Designing a minibinder for an Acetobacteraceae cadherin-like domain-containing protein

Target sequence: MRGAIGAVAMALLGGAPAVGQSPATPGPTCEVPPFRGMTQPGGADARMSVSNTGGSCRIRLWADVEARQPFASVTLTRPPTQGSVTILPEGVAYRPNPGYRGPDLFEVAASGTVRGNPISGRIRVEVTVLPPP

Starting binder sequence: SKKELERLRRAYEYYEMFKRLVAKYLGDPSEEQMDRVEDVYLKVREENPNMSLKEMERFFEREFKKYVKEQKKRAKQ

The two are predicted to dock like this:
């Protein structure tokens, strides 16, 4: 825990001992593959795989990706039925209901301004809830 | 609700602090570097929900300093 190399150094340099640098390759506790087109007509479709360990799985939403500027408003337009969603500055976090495994689905709409121009986006997230490892 | 608004406002305050430290110590990081360090930030926030802004600022400042020192050490090798 108090290793010789700090958390930021580990993240940016990959500096843990060769095998111990990565935690043992766990099954995915939260995996969201890249998606595109959130601000395009029709919005984006994303997939999320999350192990039901009691934690949450975060998905990042940026009004301006290069500036890492969050949207000013984010709304859960289709709530999930087998979990819950929390709005964060950097996006949303999904938490499965305790004990659930299987599919879920939610949708989010977001809006704001970037350099004075209005911007909006929409994303549909198909969730696969996995059992805990 | 007023509780949700206050929670979100606090979250933005912490994130702005974190962005200031990234700019101070990393300058203009690549998108990949920024994604990686933001993952650390989010994990620390989740694991320490009661840590004050000032405490978390001190924690991250120490972590960024360790990174800069290690980066310089490796660049000389």

None of these binders has been made or tested, and every structure and binding effect described here is a computed prediction.

Q: Evaluate the predicted effect of D39Y and E70D on the binder's affinity for the target.

A: Predicted affinity decreases relative to the starting design, which remains the baseline, the best design so far. The mutant replaces an acid on the binder's second helix with an aromatic ring and shortens an acid on the third. Neither design docks in a reliable position, so contacts cannot explain the difference.

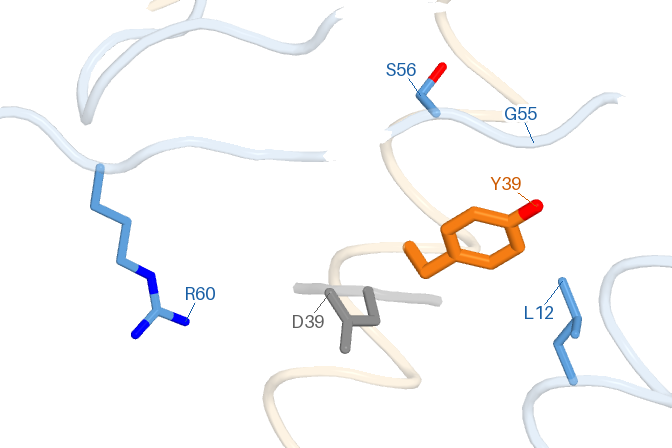
D39Y is shown with target L12, G55, S56 and R60, with the old side chain gray, the new one orange and target residues blue. Only one of the repeated predictions is pictured each time, with dashes for its possible hydrogen bonds; some don't hold up in repeat predictions, and the text doesn't count them.

Q: Is the modelled effect of A23P, P29L and L42V on affinity positive, negative, or null?

A: Strongly positive in the model, and all three changes enter the baseline. The binder now has a defined placement, with its V42, on the second helix, resting against target R58 and E90. Binder P23 in the first helix and L29 in a loop make no consistent contact. The smaller valine may let its helix sit closer, or moving the proline may reshape the binder, but the effects cannot be separated.

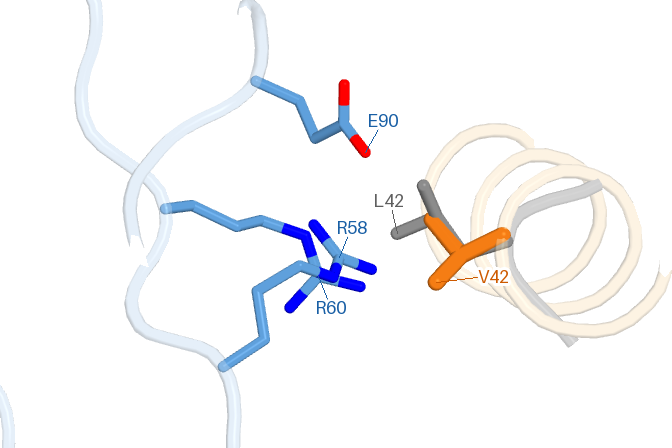
L42V is shown with target R58, R60 and E90.

Q: Can you tell me, please, whether predicted binding gets worse or better with F64M?

A: Most likely neither, so the baseline keeps F64. From the binder's third helix, both phenylalanine and methionine lean on target V8. Binder Y15 gains contact with target W62, and binder L26 with target V8, without a clear predicted benefit. Methionine's long, flexible side chain seems an adequate substitute for the ring.

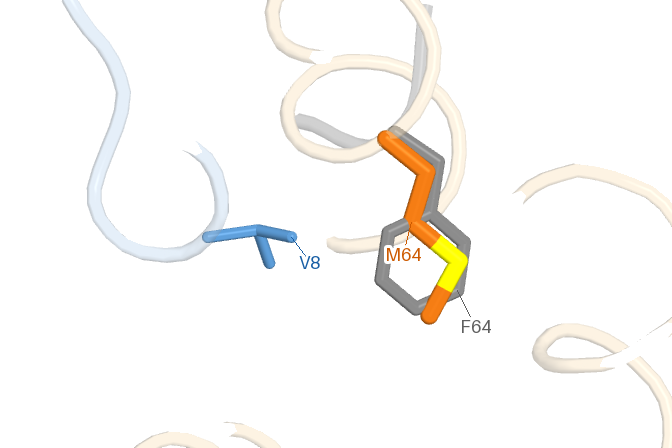
F64M is shown with target V8.

Q: Evaluate the expected effect of R36H on affinity.

A: There is no discernible effect on predicted affinity, and R36 stays. This second-helix arginine lies against target A11, a contact the shorter histidine does not maintain. Elsewhere, binder Y15 trades target E90 for W62, binder K19 gains a hydrogen bond to the backbone of target A67, and binder R74 leaves target L13. These shifts may roughly cancel.

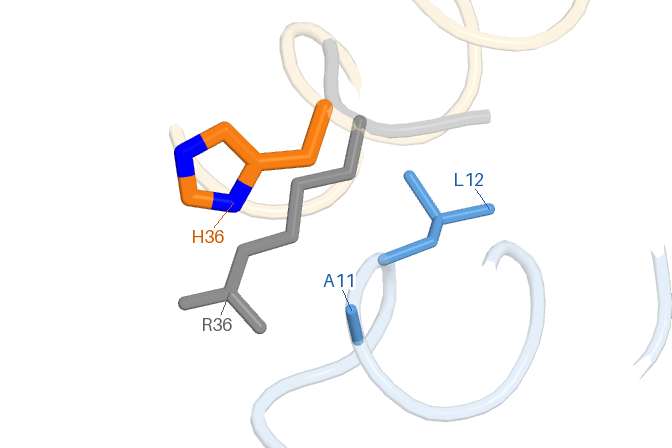
R36H is shown with target A11 and L12.

Q: Is the computed effect of F60M on affinity positive, negative, or null?

A: Positive in the prediction, and M60 joins the baseline. Neither side chain at this third-helix position consistently touches the target, so contacts do not account for the gain. Methionine might help the binder's own helices fit together.

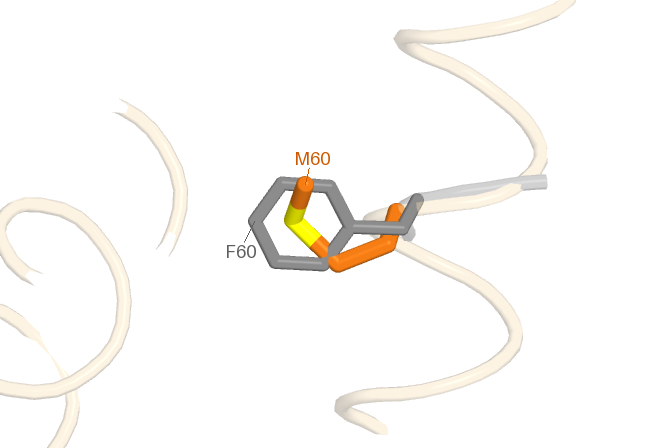
F60M is shown, with no target residue near enough to draw.

Q: Does predicted binding get worse or better with Y12F and K66S?

A: Most likely neither, and the baseline stands. On the binder's first helix, Y12 lies against target P70 and P89 and hydrogen-bonds to the backbone of target F71. Phenylalanine loses that bond but keeps both prolines, suggesting that the ring matters more than the hydroxyl. On the third helix, K66 only grazes target A4 and G6, and serine still grazes G6.

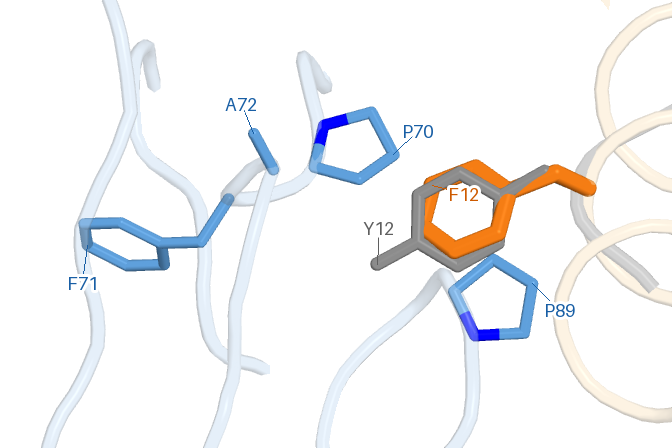
Y12F is shown with target P70, F71, A72 and P89.

Q: Evaluate the modelled effect of R7L, Q33I and V40Y on affinity.

A: Predicted affinity decreases sharply, and the changes are dropped. In the baseline, binder R7 on the first helix hydrogen-bonds to the backbone of target I87, while second-helix Q33 and V40 touch target L12 and A7, respectively. The mutant has no dependable docking position. Leucine's side chain cannot hydrogen-bond, and tyrosine may be too bulky beside the target's helix, but no single change can be blamed.

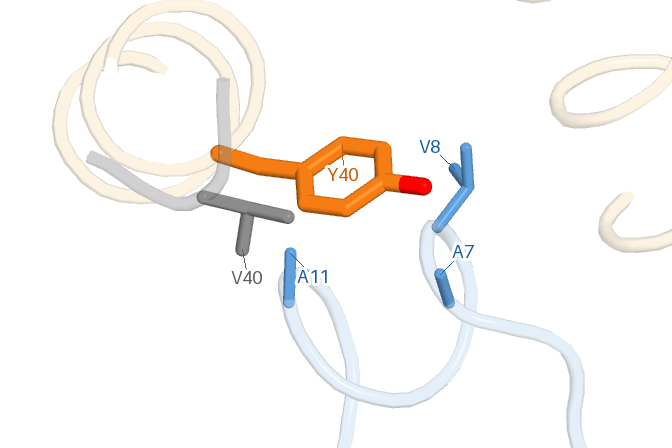
V40Y is shown with target A7, V8 and A11.

Q: Is the predicted effect of M34D on affinity positive, negative, or null?

A: Strongly negative in the model, so M34 stays. This second-helix methionine packs against target R68, whereas aspartate forms a salt bridge with it. Binder E31 and E38 also gain salt bridges, to target R68 and R58 respectively, although E38 comes near the like-charged target E90.

Meanwhile, binder Y12 and Y15 lose target P70, and binder K19 loses its hydrogen bond to the backbone of target R68. The added charge pairs apparently cannot make up for loosening the first helix from this target loop.

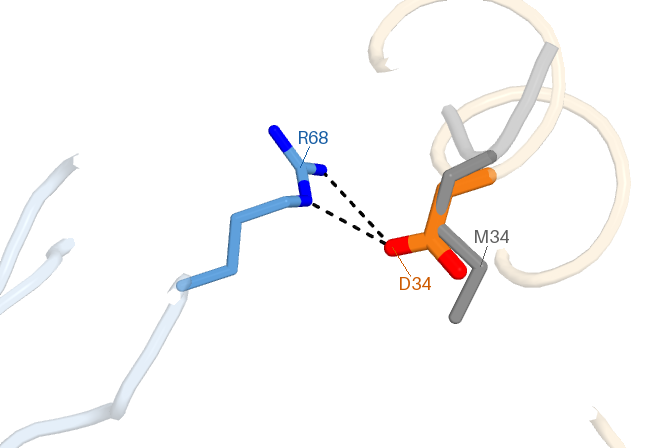
M34D is shown with target R68.

Q: Can you tell me whether modelled binding gets worse or better with Y14D and R62K?

A: Better, most likely, and both changes are carried forward. Neither position, on the binder's first and third helices respectively, holds a steady target contact before or after. Binder R7 gains packing with target T86, and binder E38 with target R58. Binder Y15 leaves target E90 and hydrogen-bonds to the backbone of target R68, while binder K19 and E31 lose their hydrogen bonds to R68. The benefit appears indirect, and either change could be responsible.

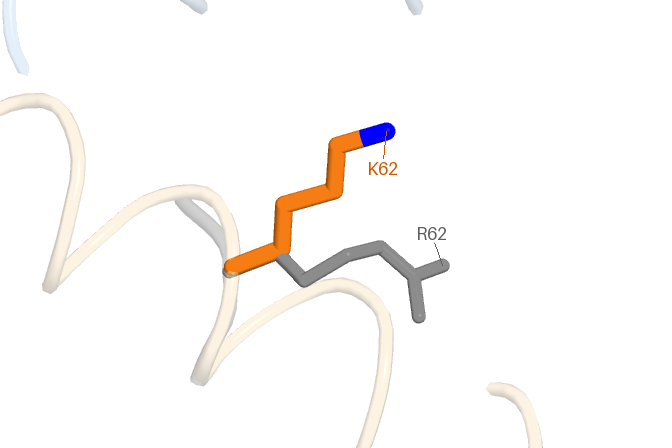
R62K is shown, with no target residue close enough to include.

Q: Evaluate the computed effect of M34F, V42L and E46K on affinity.

A: Predicted affinity falls steeply, and the baseline is unchanged. Along the binder's second helix, M34 meets target R68, V42 meets target R58, and E46 forms a hydrogen bond with target S56 and a salt bridge with target R95. The mutant cannot be placed with confidence. Lysine could repel target R95, and the two bulkier side chains could crowd the other arginines, though their shares are unknown.

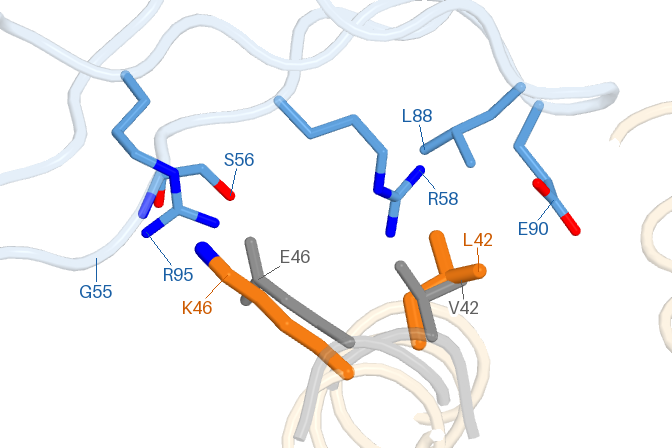
V42L and E46K are overlaid on the baseline's pose, with target S56, R58, E90 and R95 among the residues drawn.

Q: Is the expected effect of E46L, F59W and E70M on affinity positive, negative, or null?

A: Strongly negative in the prediction, and none is kept. Binder L46 touches target T86 and A93 but gives up the glutamate's bonds to target S56 and R95. On the third helix, W59 brushes target A7, where phenylalanine had no steady contact, and M70 packs against target A9 and L13, where glutamate only skimmed L13.

Binder Y15 gains target E90 and binder V42 gains target L88, but binder R7 loses target T86 and I87, and binder Y12 loses target P70. The extra hydrophobic contact seems a poor trade for the lost anchors.

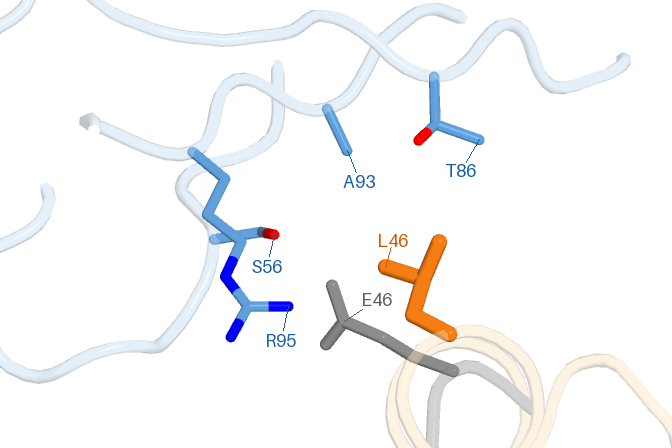
E46L is shown with target S56, T86, A93 and R95.

Q: Does predicted binding get worse or better with F64L?

A: Much worse, most likely, so F64 stays. Its contact with target V8 gives way to a complex with no reliable arrangement. Methionine was tolerated here in an earlier baseline, so an aromatic ring does not appear essential. The shorter, branched leucine may lack the reach or shape to fill this space.

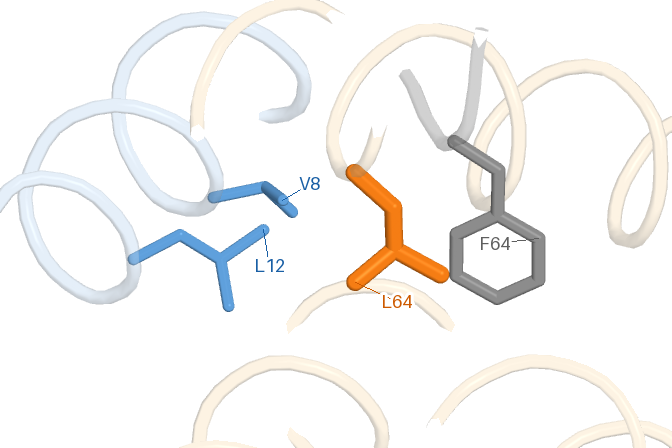
F64L is shown with target V8 and L12.

Q: Evaluate the predicted effect of A11D and K66R on affinity.

A: Predicted affinity decreases greatly, and both changes are discarded. Binder A11, on the first helix, sits against target P89, while binder K66 only skims target G3 and G6. The mutant finds no convincing placement. Pressing a charge against proline is the likelier problem, since position 66 accepted serine earlier, but A11D is not tried alone.

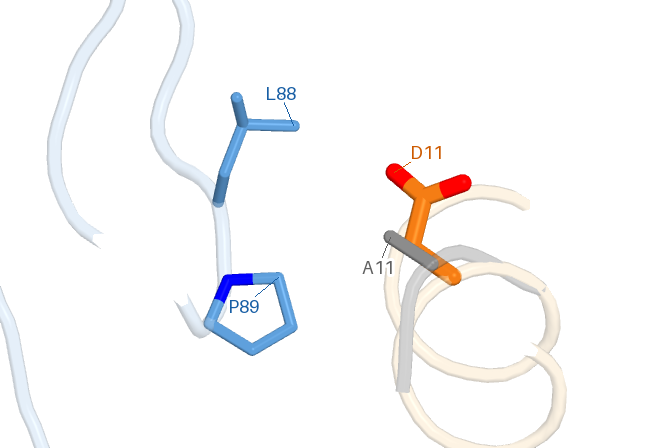
A11D is overlaid on the baseline's pose, with target L88 and P89.

Q: Is the modelled effect of D35L on affinity positive, negative, or null?

A: Strongly negative in the model, so the baseline retains D35. This second-helix aspartate forms salt bridges with target R60 and R68, and also packs against R60 and shares a backbone hydrogen bond with it. With leucine, the docking becomes uncertain. This lone change suggests that the two arginines need an acidic partner here.

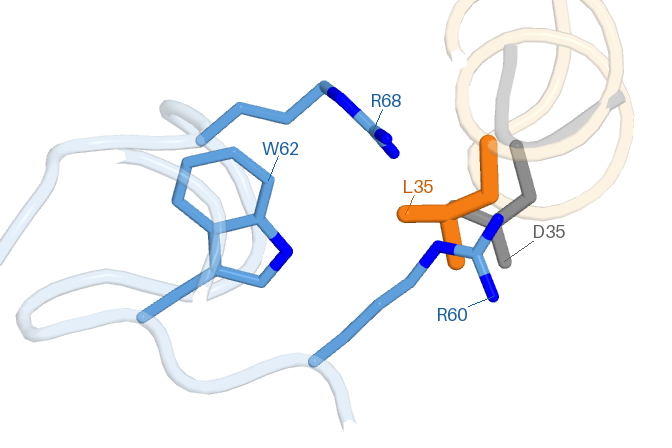
D35L is overlaid on the baseline's pose, with target R60, W62 and R68.

Q: Can you tell me, please, whether computed binding gets worse or better with M34N, E46R and K66E?

A: Much worse, most likely, and the baseline holds. The mutant has no trustworthy placement. Asparagine offers less nonpolar surface than binder M34 does to target R68, and arginine replaces binder E46's salt bridge to target R95 with likely repulsion. The reversed charge at binder position 66, at the fringe near target G3 and G6, could also contribute.

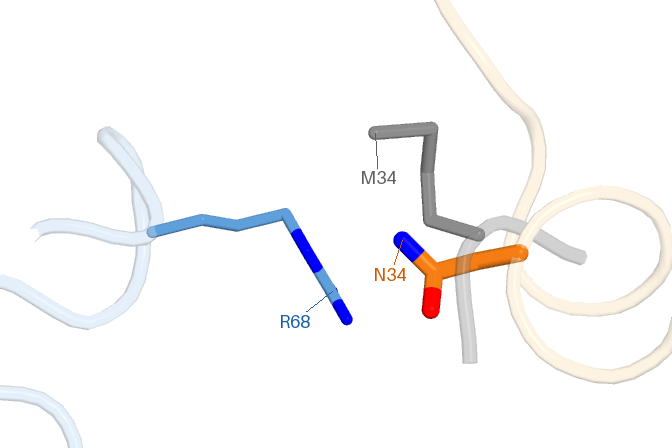
M34N is overlaid on the baseline's pose, with target R68.

Q: Evaluate the expected effect of R36E, E38D and Y67H on affinity.

A: Predicted affinity drops sharply, and the changes are left behind. In the baseline, binder R36 touches target A11, second-helix E38 forms salt bridges with target R58, R60 and R68, and third-helix Y67 covers target V8, A9, L12 and L13. No clear docking survives. Aspartate may be too short to span three arginines, and histidine too small and polar for the hydrophobic patch, but neither is isolated.

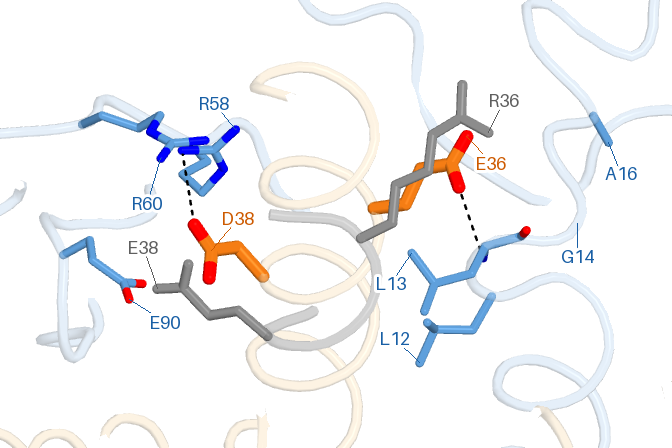
E38D and R36E are shown with target residues including L12, L13, R58, R60 and E90.

Q: Is the predicted effect of V42R, E46L and F59T on affinity positive, negative, or null?

A: Strongly negative in the model, with no settled placement, so none is adopted. Arginine puts a positive charge where binder V42 meets target R58, and leucine cannot make binder E46's bonds to target S56 and R95. Binder F59 has no steady target contact, though threonine could disturb the binder's own packing. Any of the three may contribute.

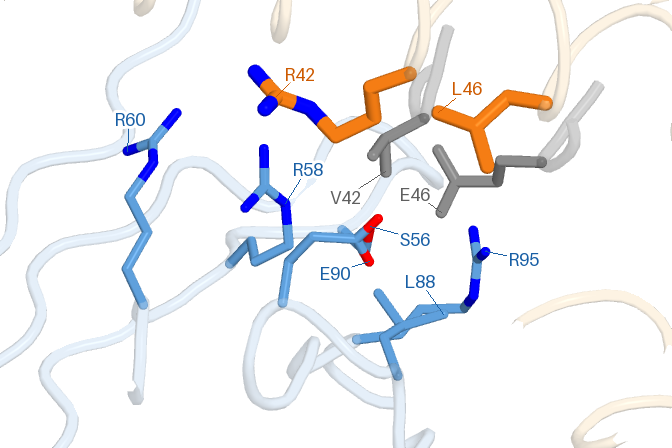
V42R and E46L are overlaid on the baseline's pose, with target S56, R58, R60 and R95 among the residues drawn.

The best design overall carries Y14D, A23P, P29L, L42V, F60M and R62K. It is predicted to bind far better than the starting design, with a confidently modelled interface.

Final binder sequence: SKKELERLRRAYEDYEMFKRLVPKYLGDLSEEQMDRVEDVYVKVREENPNMSLKEMERFMEKEFKKYVKEQKKRAKQ

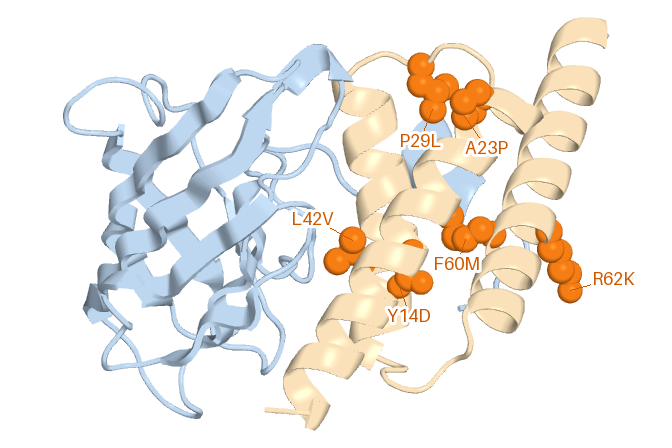
The final complex shows the target in pale blue, the binder in pale orange and the side chains that differ from the start as orange spheres.

Q: What does this target want from a binder?

A: The predictions favor an acidic second helix facing the target's arginines. Binder D35, E38 and D39 engage the target's R58, R60 and R68 cluster, and binder E46 pairs with target R95. Alongside them, the models favor methionine at binder position 34 and a compact valine at 42, with binder Y41 hydrogen-bonding to target E90.

On the first helix, they favor a small A11 and the rings of Y12 and Y15 against the target's P70 and P89 loops, with binder R7 reaching the backbone of target I87. Phenylalanine also serves at 12. On the third helix, they favor phenylalanine or methionine at 64 and tyrosine at 67 over the target's hydrophobic helix around V8 and L12.

The clearest changes to avoid, each predicted to be costly alone, are M34D, D35L and F64L. Replacing binder E46 or enlarging A11, V40 or V42 also looks unfavorable, though only combined changes support this. Extra salt bridges or hydrophobic contacts do not guarantee better predicted binding, while positions away from the interface, such as binder 60, can improve it.